Scientist: The target is a DUF6894 domain-containing protein from Brevundimonas: MRYFFDTVDPSGARRDGVGVDCPSDNSARRLARKALGEMFSDSPNEGDETYKISVRDNAGATVFAGTLAYRQDLTSF

The starting binder is a nanobody: EVQLVESGGGLVKPGGSLRLSCAASGFTSSIKAMAWFRQAPGKEREFVSAIDFSFLPGYADSVKGRFTISRDNAKNSLYLQMNSLRAEDTAVYYCAALDGYHLSDDADEFDVWGQGTLVTVSS

Modelled complex:
Amino acid sequence: MRYFFDTVDPSGARRDGVGVDCPSDNSARRLARKALGEMFSDSPNEGDETYKISVRDNAGATVFAGTLAYRQDLTSF
Amino acid sequence: EVQLVESGGGLVKPGGSLRLSCAASGFTSSIKAMAWFRQAPGKEREFVSAIDFSFLPGYADSVKGRFTISRDNAKNSLYLQMNSLRAEDTAVYYCAALDGYHLSDDADEFDVWGQGTLVTVSS
Repeated sequence: MRYFFDTVDPSGARRDGVGVDCPSDNSARRLARKALGEMFSDSPNEGDETYKISVRDNAGATVFAGTLAYRQDLTSF
Repeated sequence: EVQLVESGGGLVKPGGSLRLSCAASGFTSSIKAMAWFRQAPGKEREFVSAIDFSFLPGYADSVKGRFTISRDNAKNSLYLQMNSLRAEDTAVYYCAALDGYHLSDDADEFDVWGQGTLVTVSS
């Protein structure tokens, strides 16, 4: 089935108008989790950051919505 | 700045195969998603296939099942394997890149374009 991976990064929100063929909802969810981590790893890590992925199926239903938020906690060292 | 150079175009009979390559050079860290577009003589440029930052592929319906997009970050290269070629696949094929993590079929979102490679499918 085709799934659409919409993304949000610090530069803005992007809509996936193409889609990816995945064998199941669970397959699409795993890919979305992986992509969130890769977007964060690509970042220059300059302060607090938020990345989001929302996955829509072919009927327009959301099968995954995830947020990866990075904050550097202040601690005594 | 980023430069894209396509290669691998040529003349092929219907039912044949070709593999296109797109070599990226320069400031390639700005490249997140990439795509192939094509333009037949007298026609508007049309979307063929895209691959996002996570290497997830998407295809135009007209090429799905026949074409395969792939990417090799170690070589800064994008590929299009074209099988079961038809006369209507005849076009100049363009490689494009954008600084966004998503798949896109909107040519206006792509910041960098190659010069194109001609594919002719004829008896």

How does it sit?

Colleague: Every structure and binding outcome here comes from computation, not experiment. In the binder's CDR2, Leu56 rests against target Phe5, Val20 and Leu31, while Phe53 and Ser54 meet the target helix carrying Glu38 and Asp42. CDR1's Lys32 forms a salt bridge with that aspartate. CDR3 reaches the same helix through Tyr101, then follows the target loop from Arg14 to Val18. The framework adds packing and salt bridges.

Scientist: What does G58L in CDR2 do?

Colleague: Predicted affinity falls sharply. Gly58 only grazes target Val18 and Gly19, and with leucine no reliable pose emerges. There may be too little room for a side chain.

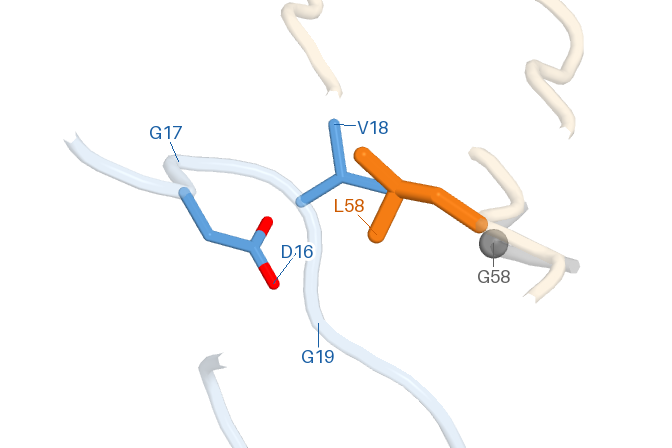
G58L laid onto the earlier pose near target Val18 and Gly19, with the old residue gray, the new orange and the target blue. Only one of the repeated predictions is pictured each time, with dashes for its possible hydrogen bonds; the text follows the consensus of the predictions, so the two can differ.

Scientist: And F53N with L56F, both in CDR2?

Colleague: Computed binding goes far down, leaving no trustworthy pose. Asparagine removes the ring lying against target Glu38 and Asp42, while phenylalanine may crowd Leu56's hydrophobic site. Either could be responsible.

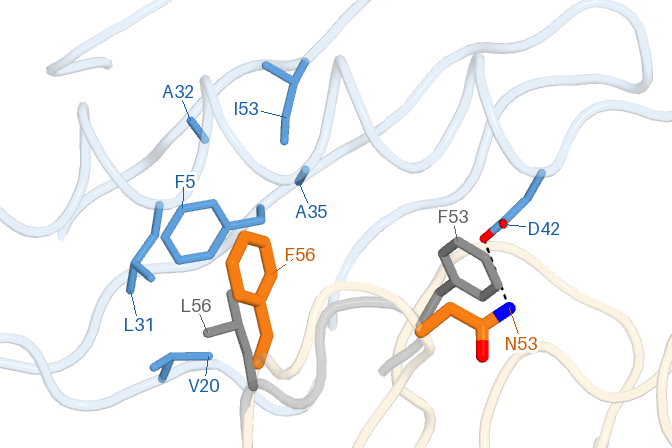
F53N and L56F near target Phe5, Val20, Leu31 and Asp42.

Scientist: What about D105H in CDR3?

Colleague: Predicted affinity falls steeply. Asp105 lies against target Val18, where a ring may fit poorly, but the variant cannot be placed with confidence.

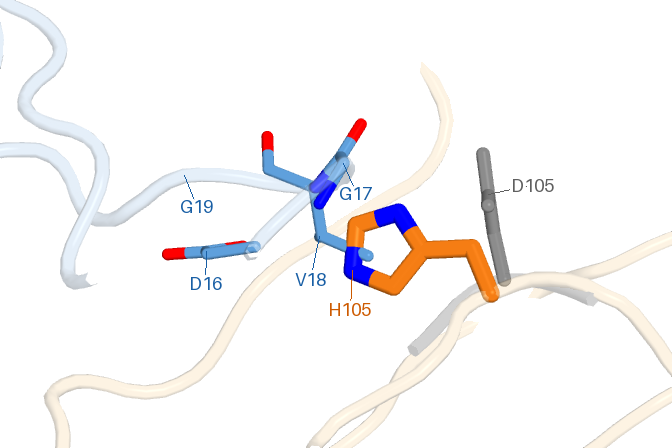
D105H laid onto the earlier pose, beside target Asp16 through Gly19.

Scientist: Suppose G58H comes with CDR3's D99T.

Colleague: Computed binding goes down. His58 hydrogen-bonds to target Asp16 and packs along Val18 to Val20, but the binder shifts, losing Lys32's salt bridge and Phe53's contacts with target Glu38 and Asp42. Position 99 makes no lasting contact either way. New contacts can apparently cost more than they bring.

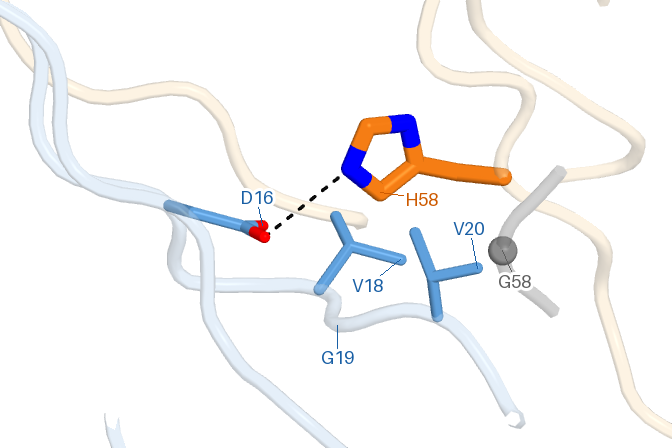
G58H beside target Asp16, Val18, Gly19 and Val20.

Scientist: How do P57Y in CDR2 and L103K in CDR3 fare?

Colleague: Predicted affinity falls a long way. Lys103 turns leucine's packing against target Asp16 into a salt bridge, while Tyr57, like proline, only skims the surface. The pose moves, and Ser54 loses its hydrogen bond to target Glu38. Pairing charges is not enough here.

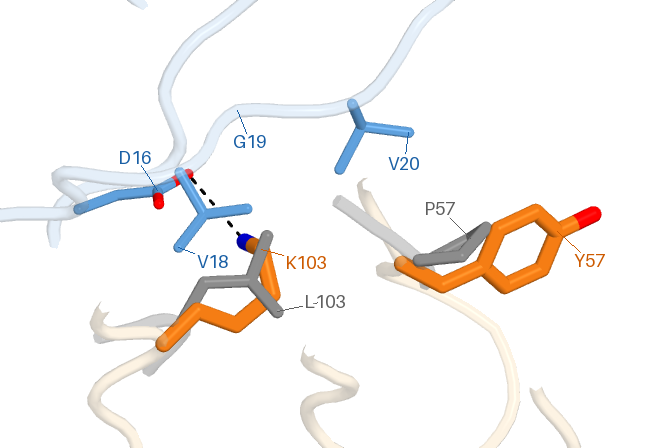
P57Y and L103K near target Asp16, Val18 and Val20.

Scientist: And P57A with D106N in CDR3?

Colleague: Computed binding goes up, making this the best design so far. Ala57 still just brushes target Gly19 and Val20, and neither residue at 106 holds a contact, so the contacts leave the gain unexplained.

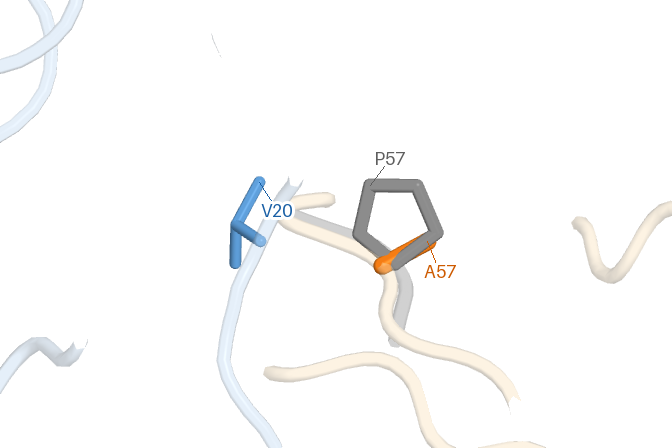
P57A beside target Val20.

Scientist: What does adding D52I in CDR2 do?

Colleague: Predicted affinity rises greatly, and the mutation is kept. Neither residue steadily touches the target, but nearby Phe55 now settles against target Leu31, Lys34 and Ala35, while Lys32's salt bridge disappears. Replacing a charge with a hydrophobic side chain may reshape CDR2 to suit the helix.

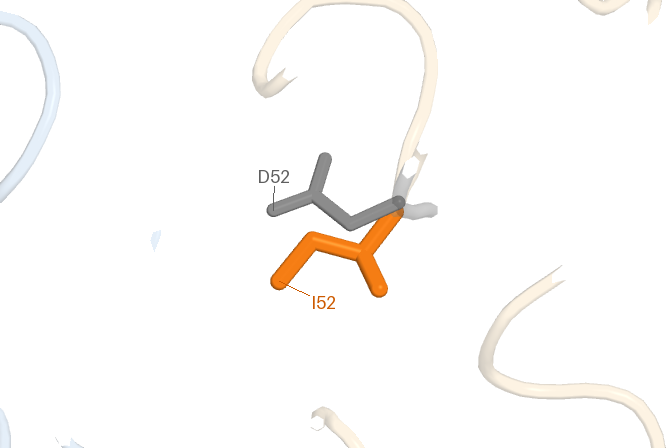
D52I, with no target residue close enough to draw.

Scientist: What about A107P in CDR3?

Colleague: Computed binding holds level. Neither residue engages the target, and alanine stays.

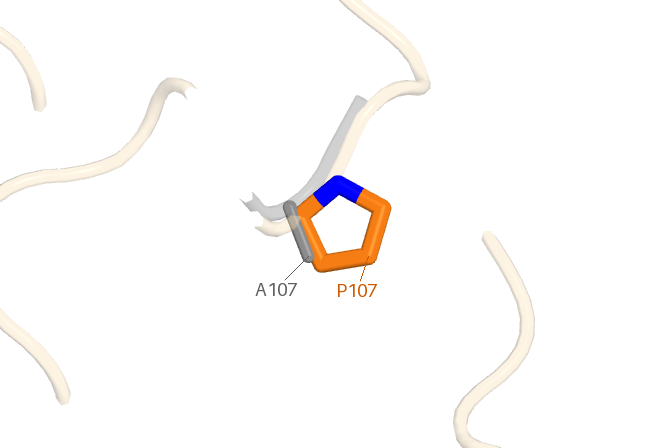
A107P, with no target residue near enough to show.

Scientist: And D105N?

Colleague: Predicted affinity is about the same. Asparagine keeps the contact with target Val18 and hydrogen-bonds to Gly17's backbone, while Tyr101 leaves target Asp9. The negative charge seems dispensable, though Asp105 is retained.

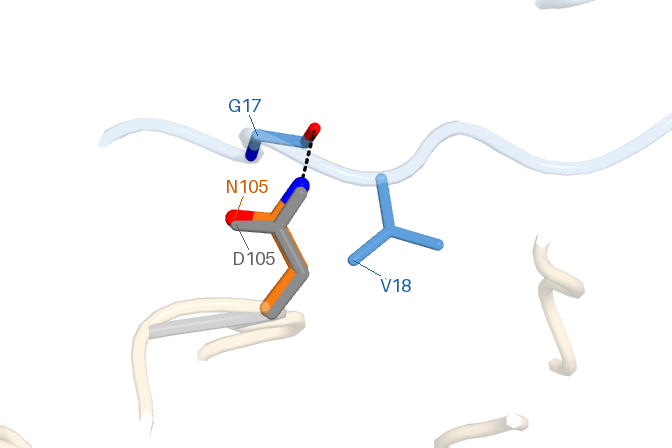
D105N beside target Gly17 and Val18.

Scientist: How does Y101I in CDR3 turn out?

Colleague: Computed binding hardly moves. Isoleucine preserves the backbone hydrogen bond to target Thr7 and the packing against Met39, but gives up packing against Thr7 and Asp9 and the hydrogen bond to Asp42. The preserved pair may matter most. Tyrosine stays.

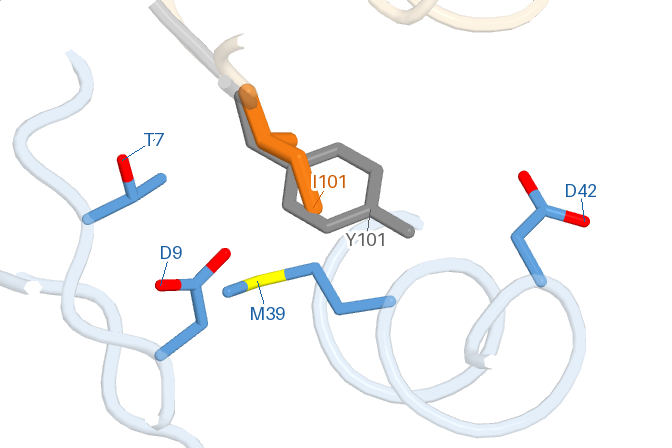
Y101I among target Thr7, Asp9, Met39 and Asp42.

Scientist: What happens with D105S?

Colleague: Predicted affinity is essentially unchanged, and serine is not adopted. It only grazes target Gly17 and Val18, suggesting that aspartate's packing there contributes little.

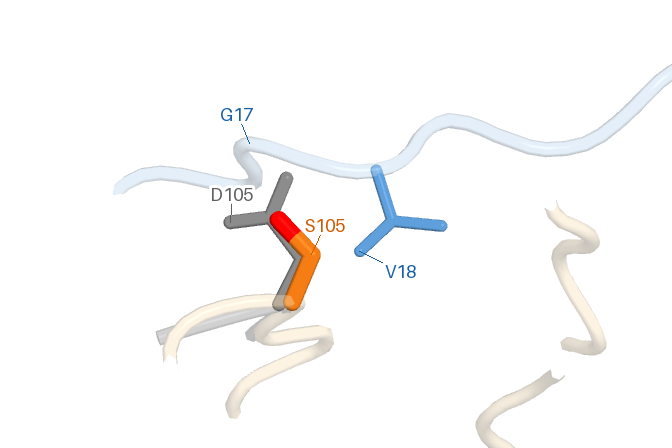
D105S beside target Gly17 and Val18.

Scientist: And A57P, restoring the proline?

Colleague: Computed binding stays about level, so alanine remains. Both residues skim target Gly19 and Val20, while Leu103 trades its backbone hydrogen bond with target Gly17 for contact with Gly19. This hints that D106N mattered in the earlier pair, although position 52 has since changed.

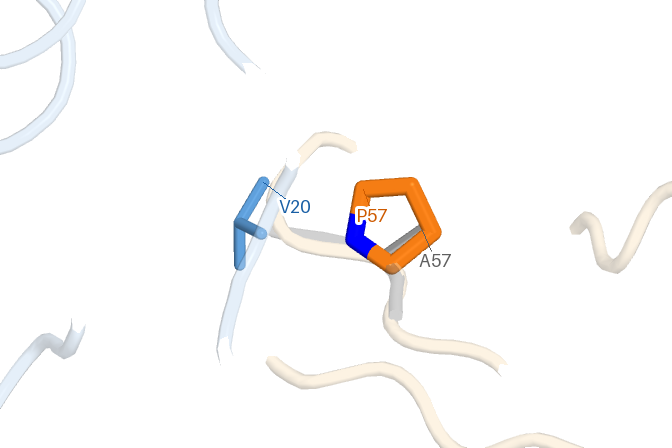
A57P beside target Val20.

Scientist: What about G58L together with Y101R?

Colleague: Predicted affinity falls drastically, with no dependable pose. Arginine might have paired with target Asp42, but its effect cannot be separated from G58L, which was already damaging alone.

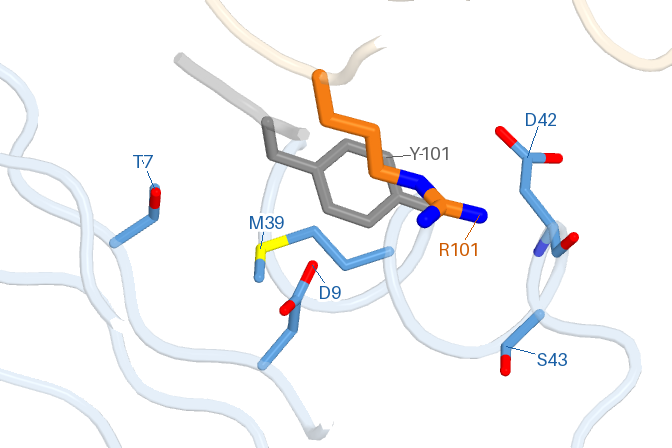
Y101R near target Thr7, Asp9, Met39 and Asp42.

Scientist: And I52L with H102Y in CDR3?

Colleague: Predicted affinity rises, and both join the best design so far. Leu52 still makes no steady contact. Tyr102 lies against target Arg14, as histidine did, but loses the hydrogen bond to Arg15's backbone. Tyrosine's ring may suit arginine better, or leucine may support CDR2 better; neither mutation is isolated.

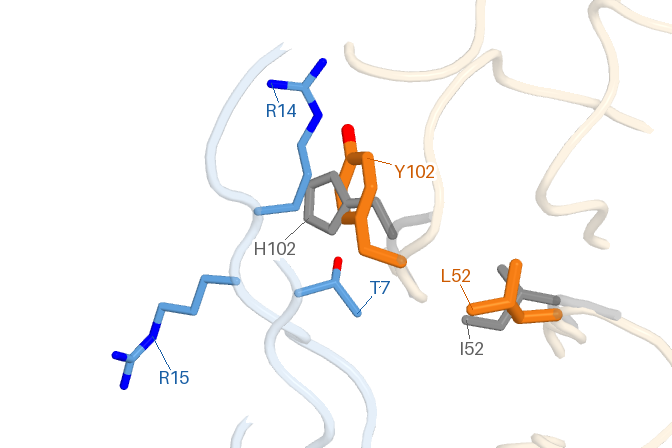
I52L and H102Y, with target Thr7, Arg14 and Arg15.

Scientist: What does F53R do?

Colleague: Computed binding goes down sharply. By now Phe53 covers target Ala35, Glu38 and Met39. Arginine exchanges that for a salt bridge with target Asp42, and Phe55 loses its hold on target Leu31, Lys34 and Ala35. Despite its acidic residues, this helix seems to favor nonpolar packing.

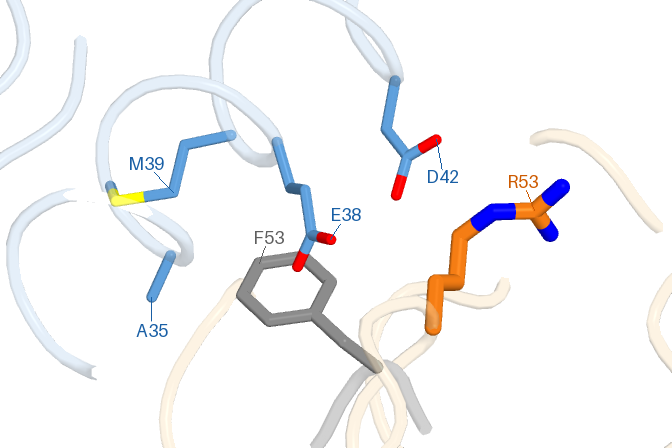
F53R beside target Ala35, Glu38, Met39 and Asp42.

Scientist: How about G58V with Y101N?

Colleague: Predicted affinity falls heavily. Val58 makes only glancing contact, and Asn101 keeps target Met39 but loses Thr7, Asp9 and Asp42. The binder's Leu56 also leaves target Phe5. Crowding at 58 and a smaller polar residue at 101 could both contribute.

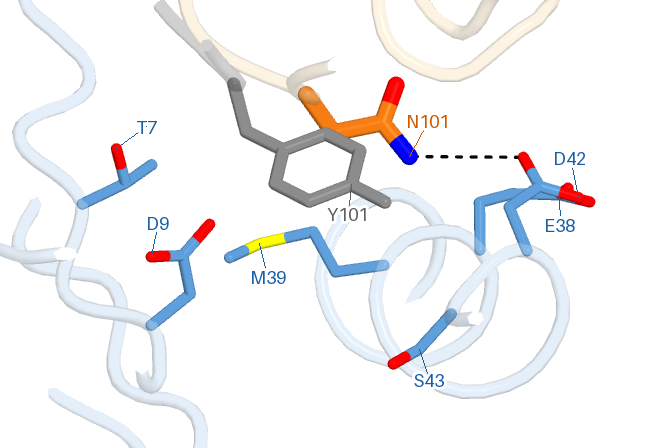
Y101N near target Thr7, Asp9, Met39 and Asp42.

Scientist: And L103F alone?

Colleague: Computed binding goes far down. Phenylalanine keeps target Asp16 and Val18 and reaches Val20, but loses the backbone hydrogen bond with Gly17. A57P lost that bond without evident cost, so the ring's bulk or shape probably matters too.

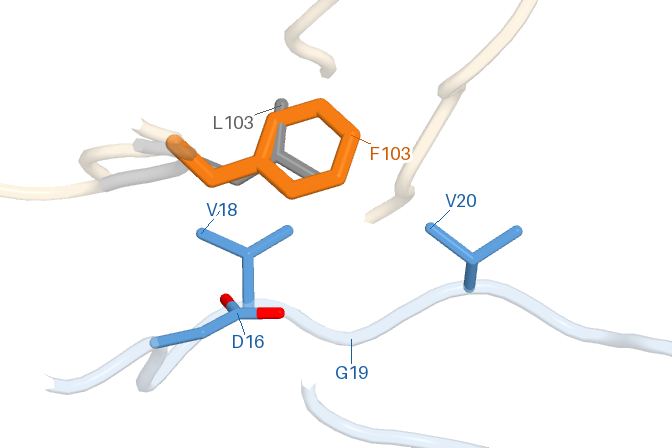
L103F beside target Asp16, Val18, Gly19 and Val20.

Scientist: What comes of F53H with A57Y?

Colleague: Predicted affinity falls. The more polar His53 retains target Ala35 and Glu38 but loses Met39, while Tyr57 merely brushes target Gly19 to Asp21. Tyr101 and Asp105 each lose a contact too. Reduced packing is a plausible cause, though either mutation could be behind it.

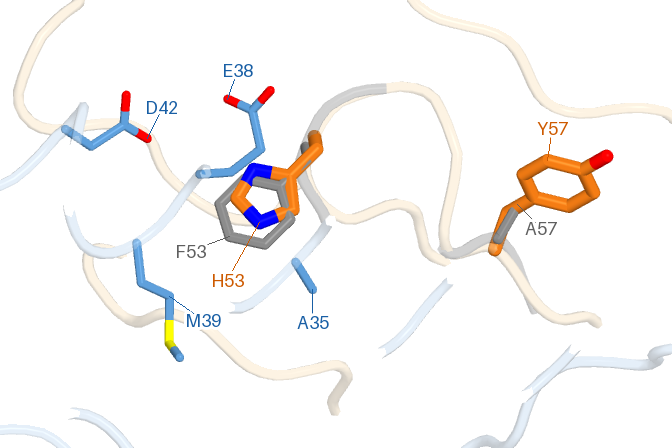
F53H and A57Y, with target Ala35, Glu38, Met39 and Asp42.

Scientist: And Y101H with L103Y?

Colleague: Computed binding goes down steeply. His101 abandons target Thr7, Asp9, Met39 and Asp42 for Gly12, Ala13 and Arg15. Tyr103 adds contacts with target Arg14 and Arg15, while Tyr102 loses Arg14. CDR3 seems to settle into a less favorable position despite its new hydrogen bonds.

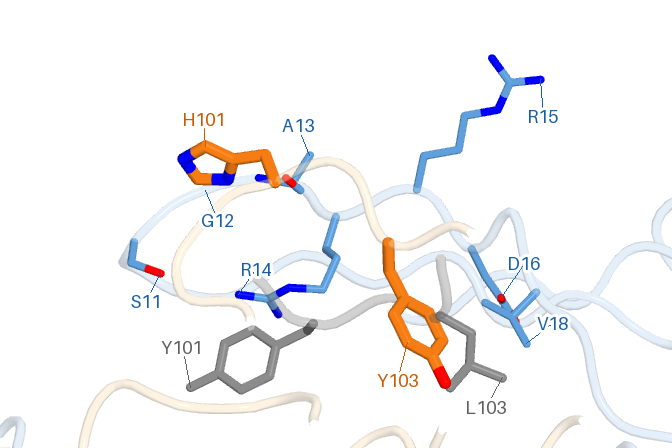
Y101H and L103Y near target Gly12 through Asp16, with the old binder laid onto the new pose.

Scientist: Which design is best overall?

Colleague: The one carrying D52L, P57A, H102Y and D106N relative to the start, with far higher predicted affinity and a confidently modelled interface: EVQLVESGGGLVKPGGSLRLSCAASGFTSSIKAMAWFRQAPGKEREFVSAILFSFLAGYADSVKGRFTISRDNAKNSLYLQMNSLRAEDTAVYYCAALDGYYLSDNADEFDVWGQGTLVTVSS

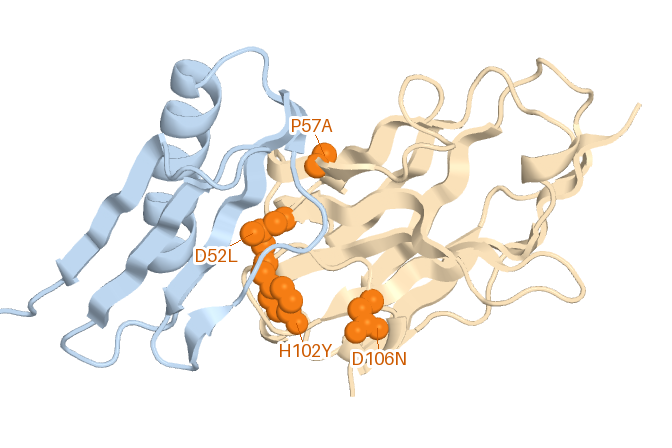
The final complex, with the target pale blue, the binder pale orange and side chains that differ from the start as orange spheres.

Scientist: So what does this target want from a binder?

Colleague: The predictions favor a hydrophobic CDR2: phenylalanines at 53 and 55 over the target helix from Leu31 to Met39, and Leu56 against target Phe5, Val20 and Leu31. They also favor isoleucine or leucine at 52, despite the lack of direct contact, and glycine at 58.

In CDR3, they favor tyrosine or isoleucine at 101 against target Met39, with a backbone hydrogen bond to Thr7. The best design pairs Tyr102 with target Arg14 and lays Leu103 along target Asp16 to Val18. In the framework, which is never varied, Phe47 meets target Val18, and Asp61 and Lys64 form salt bridges with target Arg2 and Asp21.

Position 105 tolerates aspartate, asparagine or serine, and 57 and 107 accept alanine or proline. The predictions argue against larger residues at 58, rings at 103, histidine at 105, and trading Phe53's packing for polar contacts.